# Side-chain swaps in a nanobody against holo-[acyl-carrier-protein] synthase

Target, bacterial holo-[acyl-carrier-protein] synthase: MIYGIGADIVNIGRIKTALTRHGDLFAQRILALGEWEEYQILARRNSQQRAAFLARRFAAKEATVKAFGTGFRDGIKLTSIAVIHDQRGRPNLHFSAEAREYCQTQGITKSFLSLADEKDYAVAFVTLLHQT

Starting nanobody, numbered sequentially along its chain: EVQLAESGGGLVEPGGSLRLSCAASGRDFDDYIMGWGRQAPGKQRELVATISSDGGTYYVDSVKGRFTISRDNAKNTVYLQMNSLKPEDTAVYYCNALVFKRGKGFSESWGQGTQVTVSS

In silico complex, binder last:
């Protein structure tokens, strides 16, 4: 049974501007620890690739928040919603801390994530399933 | 539409201390990621300390161990305790709020700034 659906579109240029102004502290406010380590491996001379990476991750987390719905999740950090990849390179969501607890209380048992990006935008789609 | 008001700047001798305060307007202060930036003459503004809504803190290396960011959610206030001040810490210090608007992206606000001068 579908619990919720979320979609988000992120302007990569806006992310690039924030990265230019604030450096890596901006990225650290968004990325989970494993995602931060992955980000640090990226070639730092290519600011477009770094911005696109962060835009995809931000879009995924925003889409996830939308799929959770309008409840009071004011304390959910973006870092509690991580994007991980399996051995086939497929993106998946991993929930920790407050996001995991919310899934448990709401009966959310599965999540699906699709990501895409183009020159100017990153797009994410999230579907959450629950037990009936 | 968050508004930020800094205070606590001034003139201090090297090795001295100052405590900056920033009052934030608006509801849902607990959702804000708060920070302090500074801009020295002829340099770009840099964010030097942040504190997340769950209390996590981050510092740039140049201030780590000397500066401490904290927040009082009951008073909608964020603080920067600056110890062991050096002449290179001389700058206008700005309060920063980053608001992640639960599926509506993020927005960032800066205060008007407060001057900190470290000089003999």
């Amino acid at each position: 049974m579908i619990y919720g659906i979320g979609a988000d579109i992120v302007n990569i240029g806006r992310i690039k501007t924030a990265l230019t102004r604030h450096g890596d502290l901006f990225a650290q406010r968004i990325l989970a620890l494993g995602e931060w380590e992955e980000y640090q491996i990226l070639a730092r001379r290519n600011s477009q690739q770094r911005a696109a990476f962060l835009a995809r991750r931000f879009a995924a987390k925003e889409a996830t928040v939308k799929a959770f719905g309008t409840g009071f999740r004011d304390g959910i950090k973006l870092t509690s919603i991580a994007v991980i990849h399996d051995q086939r390179g497929r993106p998946n969501l991993h929930f920790s801390a407050e996001a995991r607890e919310y899934c448990q209380t709401q009966g959310i048992t599965k999540s699906f994530l699709s990501l895409a990006d183009e020159k100017d935008y990153a797009v994410a789609f999230v579907t959450l399933l629950h037990q009936t | 539409e968050v508004q930020l008001a800094e205070s606590g700047g001034g003139l201090v001798e090297p090795g001295g201390s100052l405590r900056l305060s920033c009052a934030a307007s608006g509801r849902d202060f607990d959702d804000y990621i708060m920070g302090w930036g500074r801009q020295a003459p002829g340099k770009q503004r840099e964010l030097v300390a942040t504190i997340s809504s769950d209390g996590g803190t981050y510092y740039v290396d140049s201030v780590k161990g000397r500066f401490t960011i904290s927040r009082d959610n009951a008073k909608n206030t964020v603080y920067l305790q600056m110890n062991s001040l050096k002449p290179e810490d001389t700058a206008v210090y700005y309060c920063n709020a980053l608001v992640f608007k639960r599926g509506k992206g993020f927005s960032e606000s800066w205060g008007q700034g407060t001057q900190v001068t470290v000089s003999s």

All structures and binding effects here are computational predictions, with no experimental measurements behind them.

## Round 1: Ser52→Tyr + Gly105→Leu

Q: Binder Ser52 (CDR2) has no steady contact, while the backbone of Gly105 (CDR3) hydrogen-bonds to target Glu62. What do larger side chains do?

A: The pair is predicted to be strongly deleterious and is dropped. No reliable pose emerges. Leucine may crowd the loop against Glu62, but the tyrosine could also be responsible.

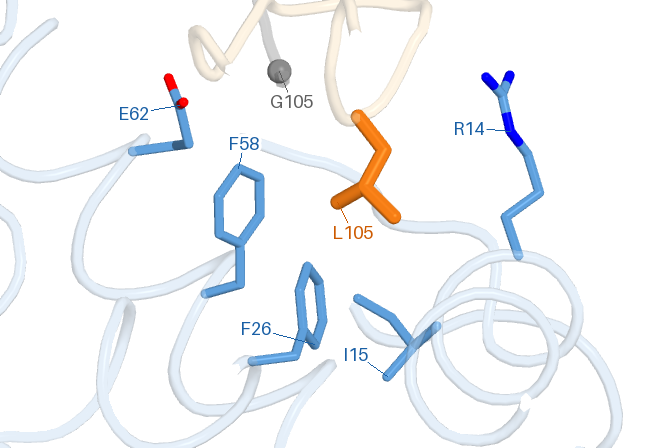
Gly105→Leu near target Arg14, Phe58 and Glu62, with the old residue gray, the new one orange and the target's residues blue. Throughout, dashed lines are the polar contacts of just the one model drawn; the text follows the consensus of the predictions, so the two can differ.

## Round 2: Asp31→Gly + Tyr58→Lys

Q: Binder Asp31 (CDR1) has no lasting contact, and Tyr58 (CDR2) grazes target Leu25 and Gln28. How do glycine and lysine compare?

A: This is a much better predicted binder, and both swaps stay. Gly31's backbone hydrogen-bonds to target Arg29, Lys58 brushes target His22, Gly23 and Leu25, and binder Ser52 settles against Leu25. Glycine's flexibility may help CDR1 approach, though the credit cannot be divided.

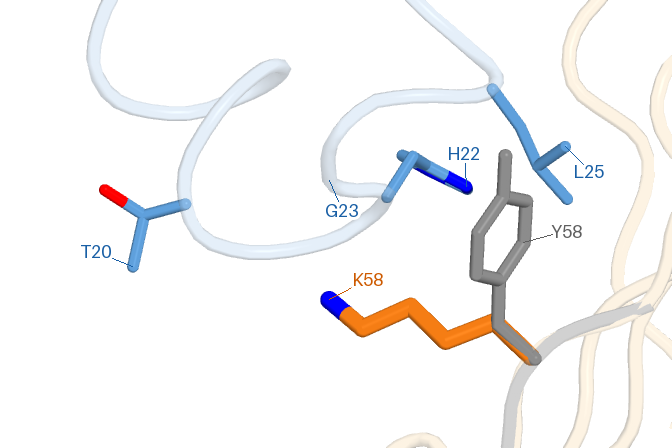
Tyr58→Lys near target His22, Gly23 and Leu25.

## Round 3: Asp28→Leu

Q: Binder Asp28 (CDR1) makes no steady contact. Does its identity matter?

A: Leucine is predicted to be beneficial and is carried forward. It makes no steady contact either, but binder Asp30 now meets target Lys77, and binder Ile33 reaches target His22 and Phe26, while Gly31's hydrogen bond disappears. The effect seems indirect, perhaps a repositioning of CDR1.

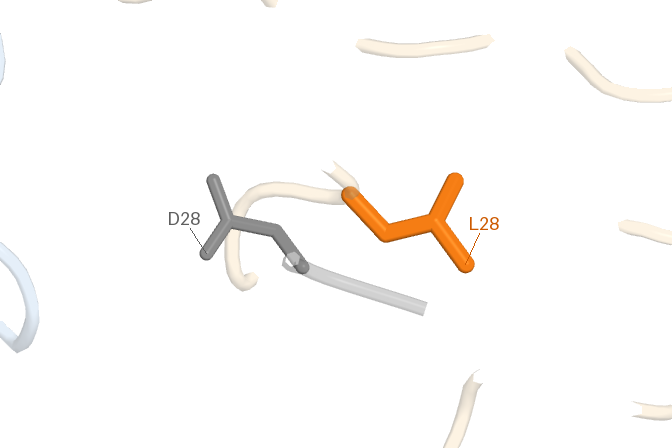
Asp28→Leu, with no target residue close enough to draw.

## Round 4: Lys101→Leu

Q: Binder Lys101 (CDR3) only skims target Phe72. What happens with a hydrophobic replacement?

A: The swap is predicted to be neutral and is not kept. Leu101 finds no stable partner, suggesting that this side chain contributes little to the interface.

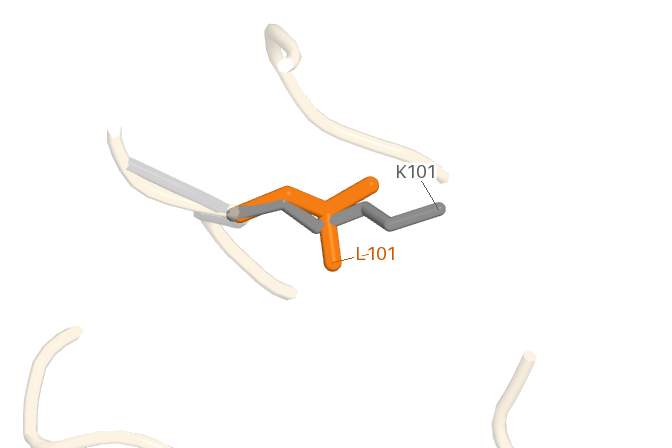
Lys101→Leu, with no target residue within drawing range.

## Round 5: Thr57→Asn + Gly103→Ile

Q: Binder Thr57 (CDR2) brushes target Leu25, and Gly103 (CDR3) hydrogen-bonds through its backbone to target Glu62. How does this pair fare?

A: It gives a much poorer predicted binder and is discarded. Asn57 still brushes Leu25, but Ile103 only grazes target Glu62 and Gly71, and binder positions 103 and 104 both lose their bonds to Glu62. A branched side chain plausibly distorts the turn, although neither swap is tested alone.

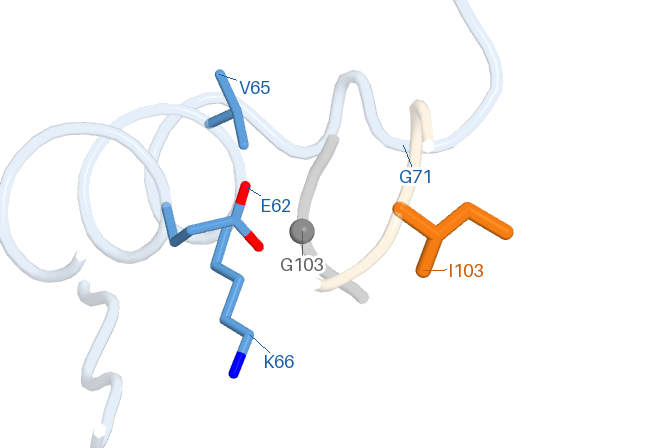
Gly103→Ile near target Glu62, Val65, Lys66 and Gly71.

## Round 6: Arg102→Leu

Q: Binder Arg102 (CDR3) lies against target Phe72 and forms a salt bridge with target Asp74. What does leucine do here?

A: Predicted binding weakens, so arginine stays. Leu102 contacts target Val65, Phe72 and Leu78, but the salt bridge goes, as do binder Ile33's contacts with target His22 and Phe26. The added hydrophobic contact apparently fails to offset the combined losses.

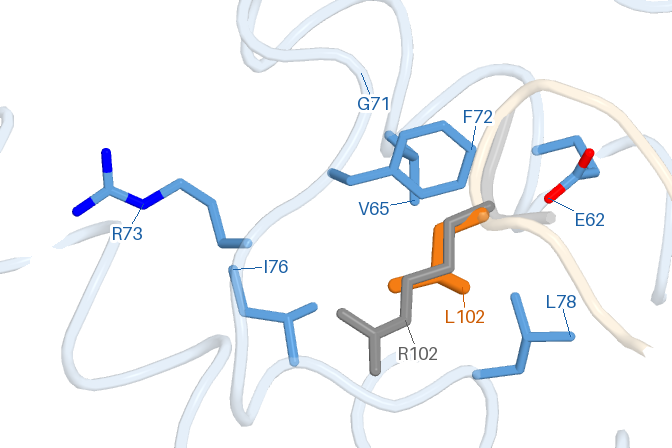
Arg102→Leu near target Val65, Phe72 and Leu78.

## Round 7: Phe106→Ile

Q: Binder Phe106 (CDR3) nestles among target Arg14, Ile15, Ala18, Phe26 and Phe58, its backbone hydrogen-bonded to Arg14. How does isoleucine compare?

A: The prediction is strongly deleterious, and phenylalanine remains. Ile106 keeps the backbone bond and touches both target phenylalanines, but loses the other packing, and binder Gly105 releases target Glu62. The smaller side chain probably underfills the pocket.

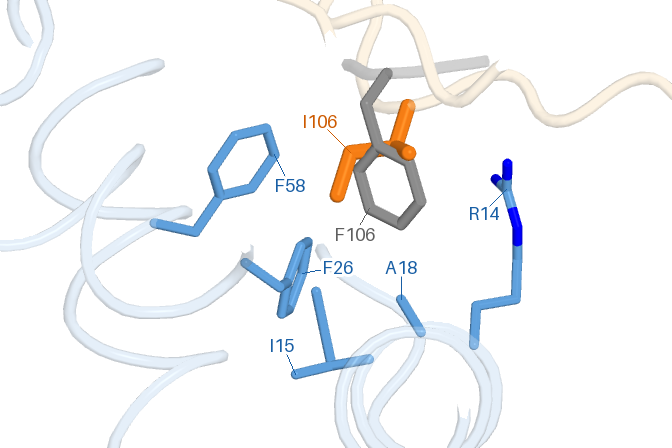
Phe106→Ile among target Arg14, Ile15, Ala18, Phe26 and Phe58.

## Round 8: Leu98→Arg

Q: Binder Leu98 (CDR3) rests on target His22 and Phe26. What follows from a long, charged side chain?

A: The variant is a far poorer predicted binder and is set aside. The model cannot place it with confidence. Arginine likely fits this compact, largely nonpolar site badly, and nearby target Arg21 may repel it.

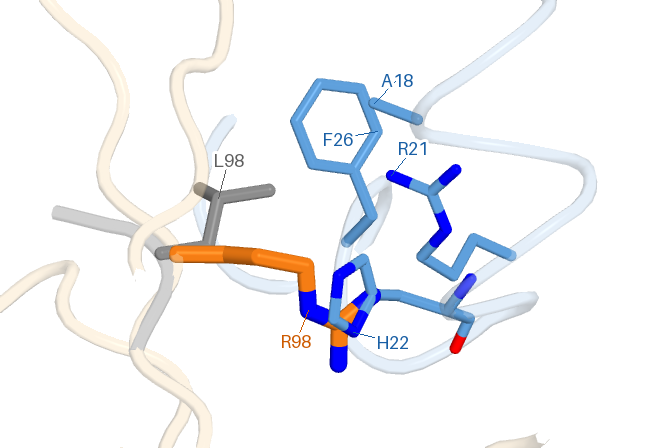
Leu98→Arg, superposed near target Arg21, His22 and Phe26.

## Round 9: Leu98→Phe + Glu108→Asn

Q: Binder Leu98 contacts target His22 and Phe26, while Glu108 (CDR3) forms a salt bridge with Arg21 and a hydrogen bond with His22. What do a ring and a neutral amide bring?

A: Together they are predicted to be highly deleterious, and neither is kept. There is no dependable pose to inspect. Phenylalanine may be too bulky, and asparagine cannot form the salt bridge; either could account for the result.

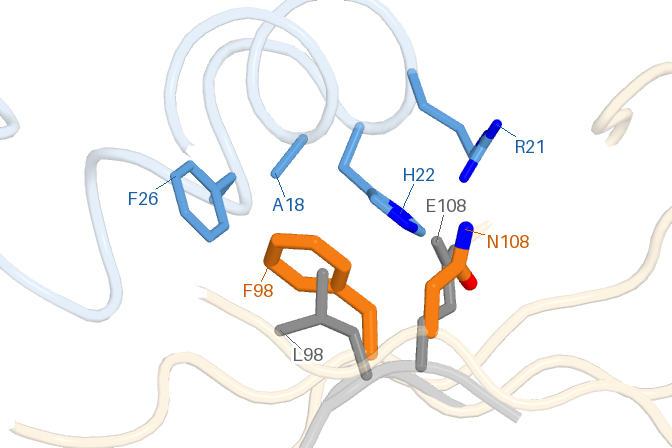
Leu98→Phe + Glu108→Asn, superposed near target Ala18, Arg21, His22 and Phe26.

## Round 10: Phe100→Tyr

Q: Binder Phe100 (CDR3) sits among target Phe26, Arg29, Ile30 and Phe58. What difference does a hydroxyl make?

A: Predicted binding falls sharply, and the swap is rejected. No convincing pose remains. The pocket presumably lacks either room or a polar partner for the hydroxyl.

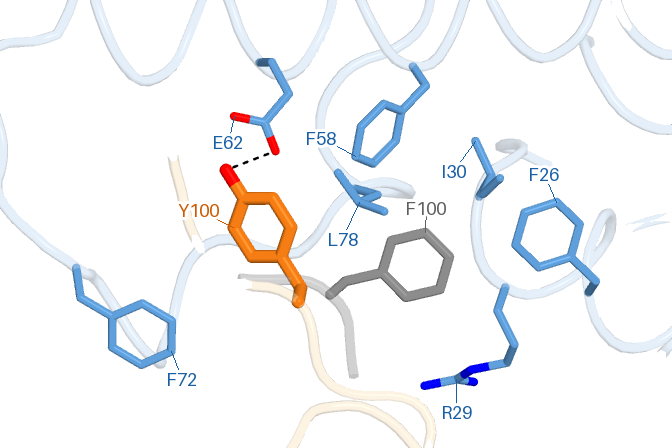
Phe100→Tyr among target Phe26, Arg29, Ile30 and Phe58.

## Round 11: Ser52→Ala + Arg102→Tyr

Q: Binder Ser52 now touches target Leu25 and Arg29, hydrogen-bonding to the latter, while Arg102 engages target Phe72 and Asp74. What comes of replacing both?

A: The pair is predicted to be beneficial, giving a new best design so far. Ala52 and Tyr102 keep the packing but give up the hydrogen bond and salt bridge, so neither is indispensable. Tyrosine's ring may suit Phe72 better than leucine does, but the gain could come from alanine.

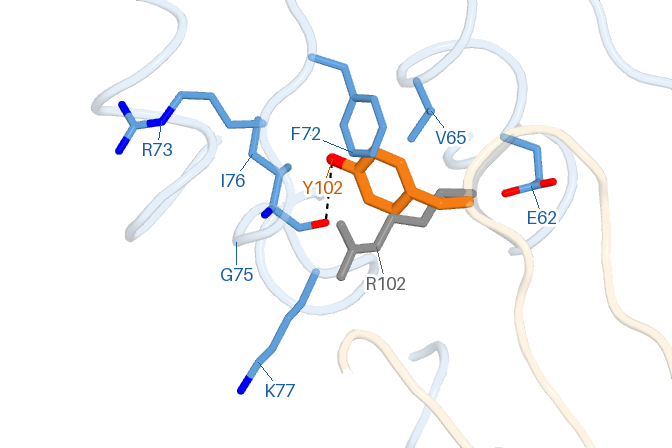
Arg102→Tyr near target Val65, Phe72 and Ile76.

## Round 12: Gly56→Arg + Leu98→Gly

Q: Binder Gly56 (CDR2) lightly touches target Leu25, and Leu98 still lies on His22 and Phe26. What if one grows and the other shrinks?

A: A far poorer predicted binder results, and both swaps are dropped. Its placement is uncertain. Glycine would leave a gap at 98, consistent with a need for leucine's size and shape, but Arg56 might also disturb CDR2.

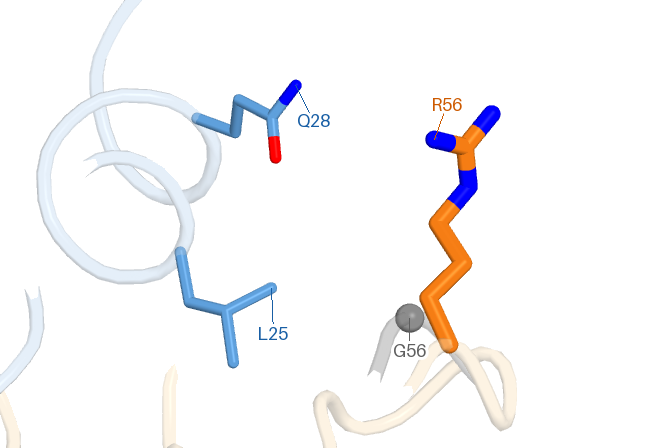
Gly56→Arg, superposed near target Leu25 and Gln28.

## Round 13: Asp30→Ser + Gly105→Val

Q: Binder Asp30 (CDR1) grazes target Gly75 and Lys77, and Gly105 holds target Glu62 through its backbone. How do serine and valine fare?

A: They are predicted to be severely deleterious and are not retained. No trustworthy pose is found. As in round 1, position 105 may lack room for a side chain, but again a second swap clouds the inference.

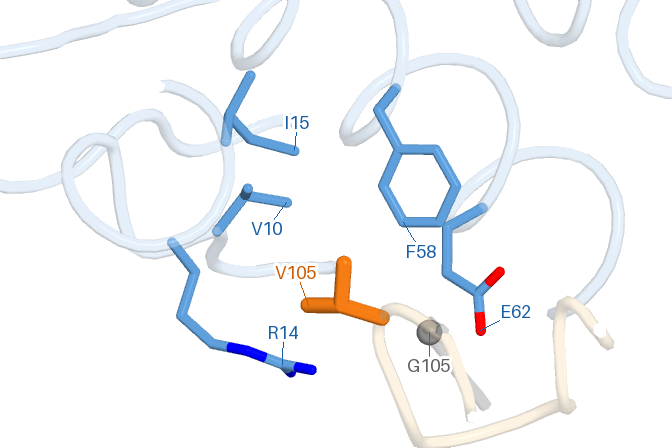
Gly105→Val near target Arg14, Ile15, Phe58 and Glu62.

## Round 14: Asp30→Arg

Q: Binder Asp30 sits loosely beside target Gly75 and Lys77. What does reversing its charge do?

A: The result is a much poorer predicted binder, so aspartate stays. Arg30 has no steady contact. Binder Gly31 and Tyr102 gain hydrogen bonds to target Arg29, but Ala52 leaves that residue and binder Ile33 loses target His22 and Phe26. A negative charge near Lys77 may matter despite the light contact, which could also bear on Ser30 in round 13.

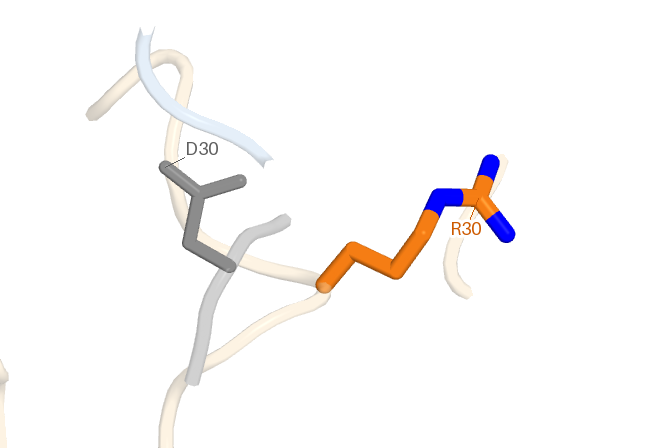
Asp30→Arg, with no target residue near enough to show.

## Round 15: Ile33→Val + Phe100→Trp

Q: Binder Ile33 (CDR1) touches target His22, Leu25, Phe26 and Arg29, while Phe100 contacts Phe26, Arg29, Ile30, Phe58 and Leu78. What happens with a shorter chain and a larger ring?

A: The combination is predicted to be strongly deleterious and is left behind. No pose is modelled with confidence. Tryptophan may overfill the pocket, as tyrosine might, though valine's shorter reach could contribute.

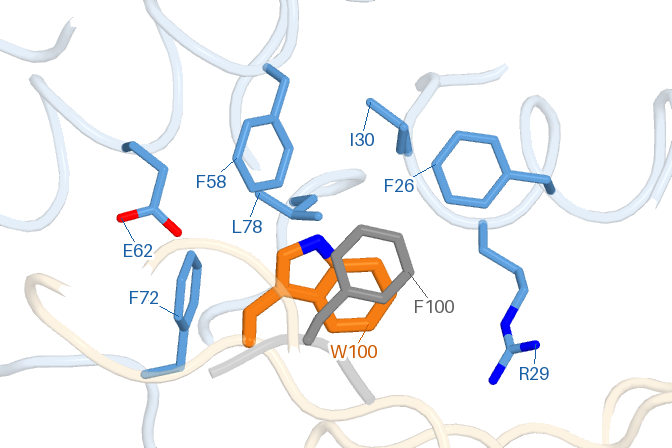
Phe100→Trp among target Phe26, Ile30, Phe58 and Leu78.

## What the predictions favor

The best design comes from round 11 and carries Asp28→Leu + Asp31→Gly + Ser52→Ala + Tyr58→Lys + Arg102→Tyr. It is a far better predicted binder than the start, with a confidently modelled interface.

Final nanobody: EVQLAESGGGLVEPGGSLRLSCAASGRLFDGYIMGWGRQAPGKQRELVATIASDGGTKYVDSVKGRFTISRDNAKNTVYLQMNSLKPEDTAVYYCNALVFKYGKGFSESWGQGTQVTVSS

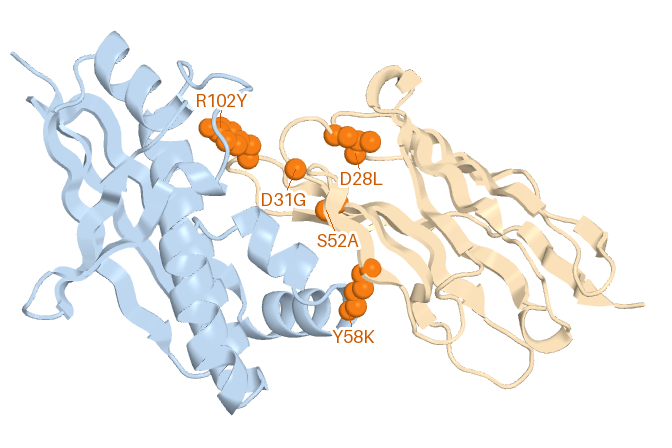
The final complex, with the target pale blue, the binder pale orange and the side chains that differ from the start as orange spheres.

The predictions favor closely fitted hydrophobic side chains around target Phe26 and Phe58: binder Phe100 and Phe106, with Leu98 and Ile33 against Phe26 and His22. They also favor keeping binder Gly103 and Gly105, whose backbones join Lys104's in bonding to target Glu62, although these glycines are only changed in paired swaps.

Around this core, the modelled salt bridges join binder Glu108 to target Arg21, binder Asp54 to target Arg29, and binder Arg27 to target Asp74. Aspartate is preferred at binder position 30, and leucine at 28. Gly31 with Lys58, and Ala52 with Tyr102, are supported as pairs.

The swaps to avoid, on these predictions, are a hydroxyl at binder position 100, a smaller aliphatic side chain at 106, arginine at 98 or 30, leucine at 102, and probably added bulk at 100, 103 or 105.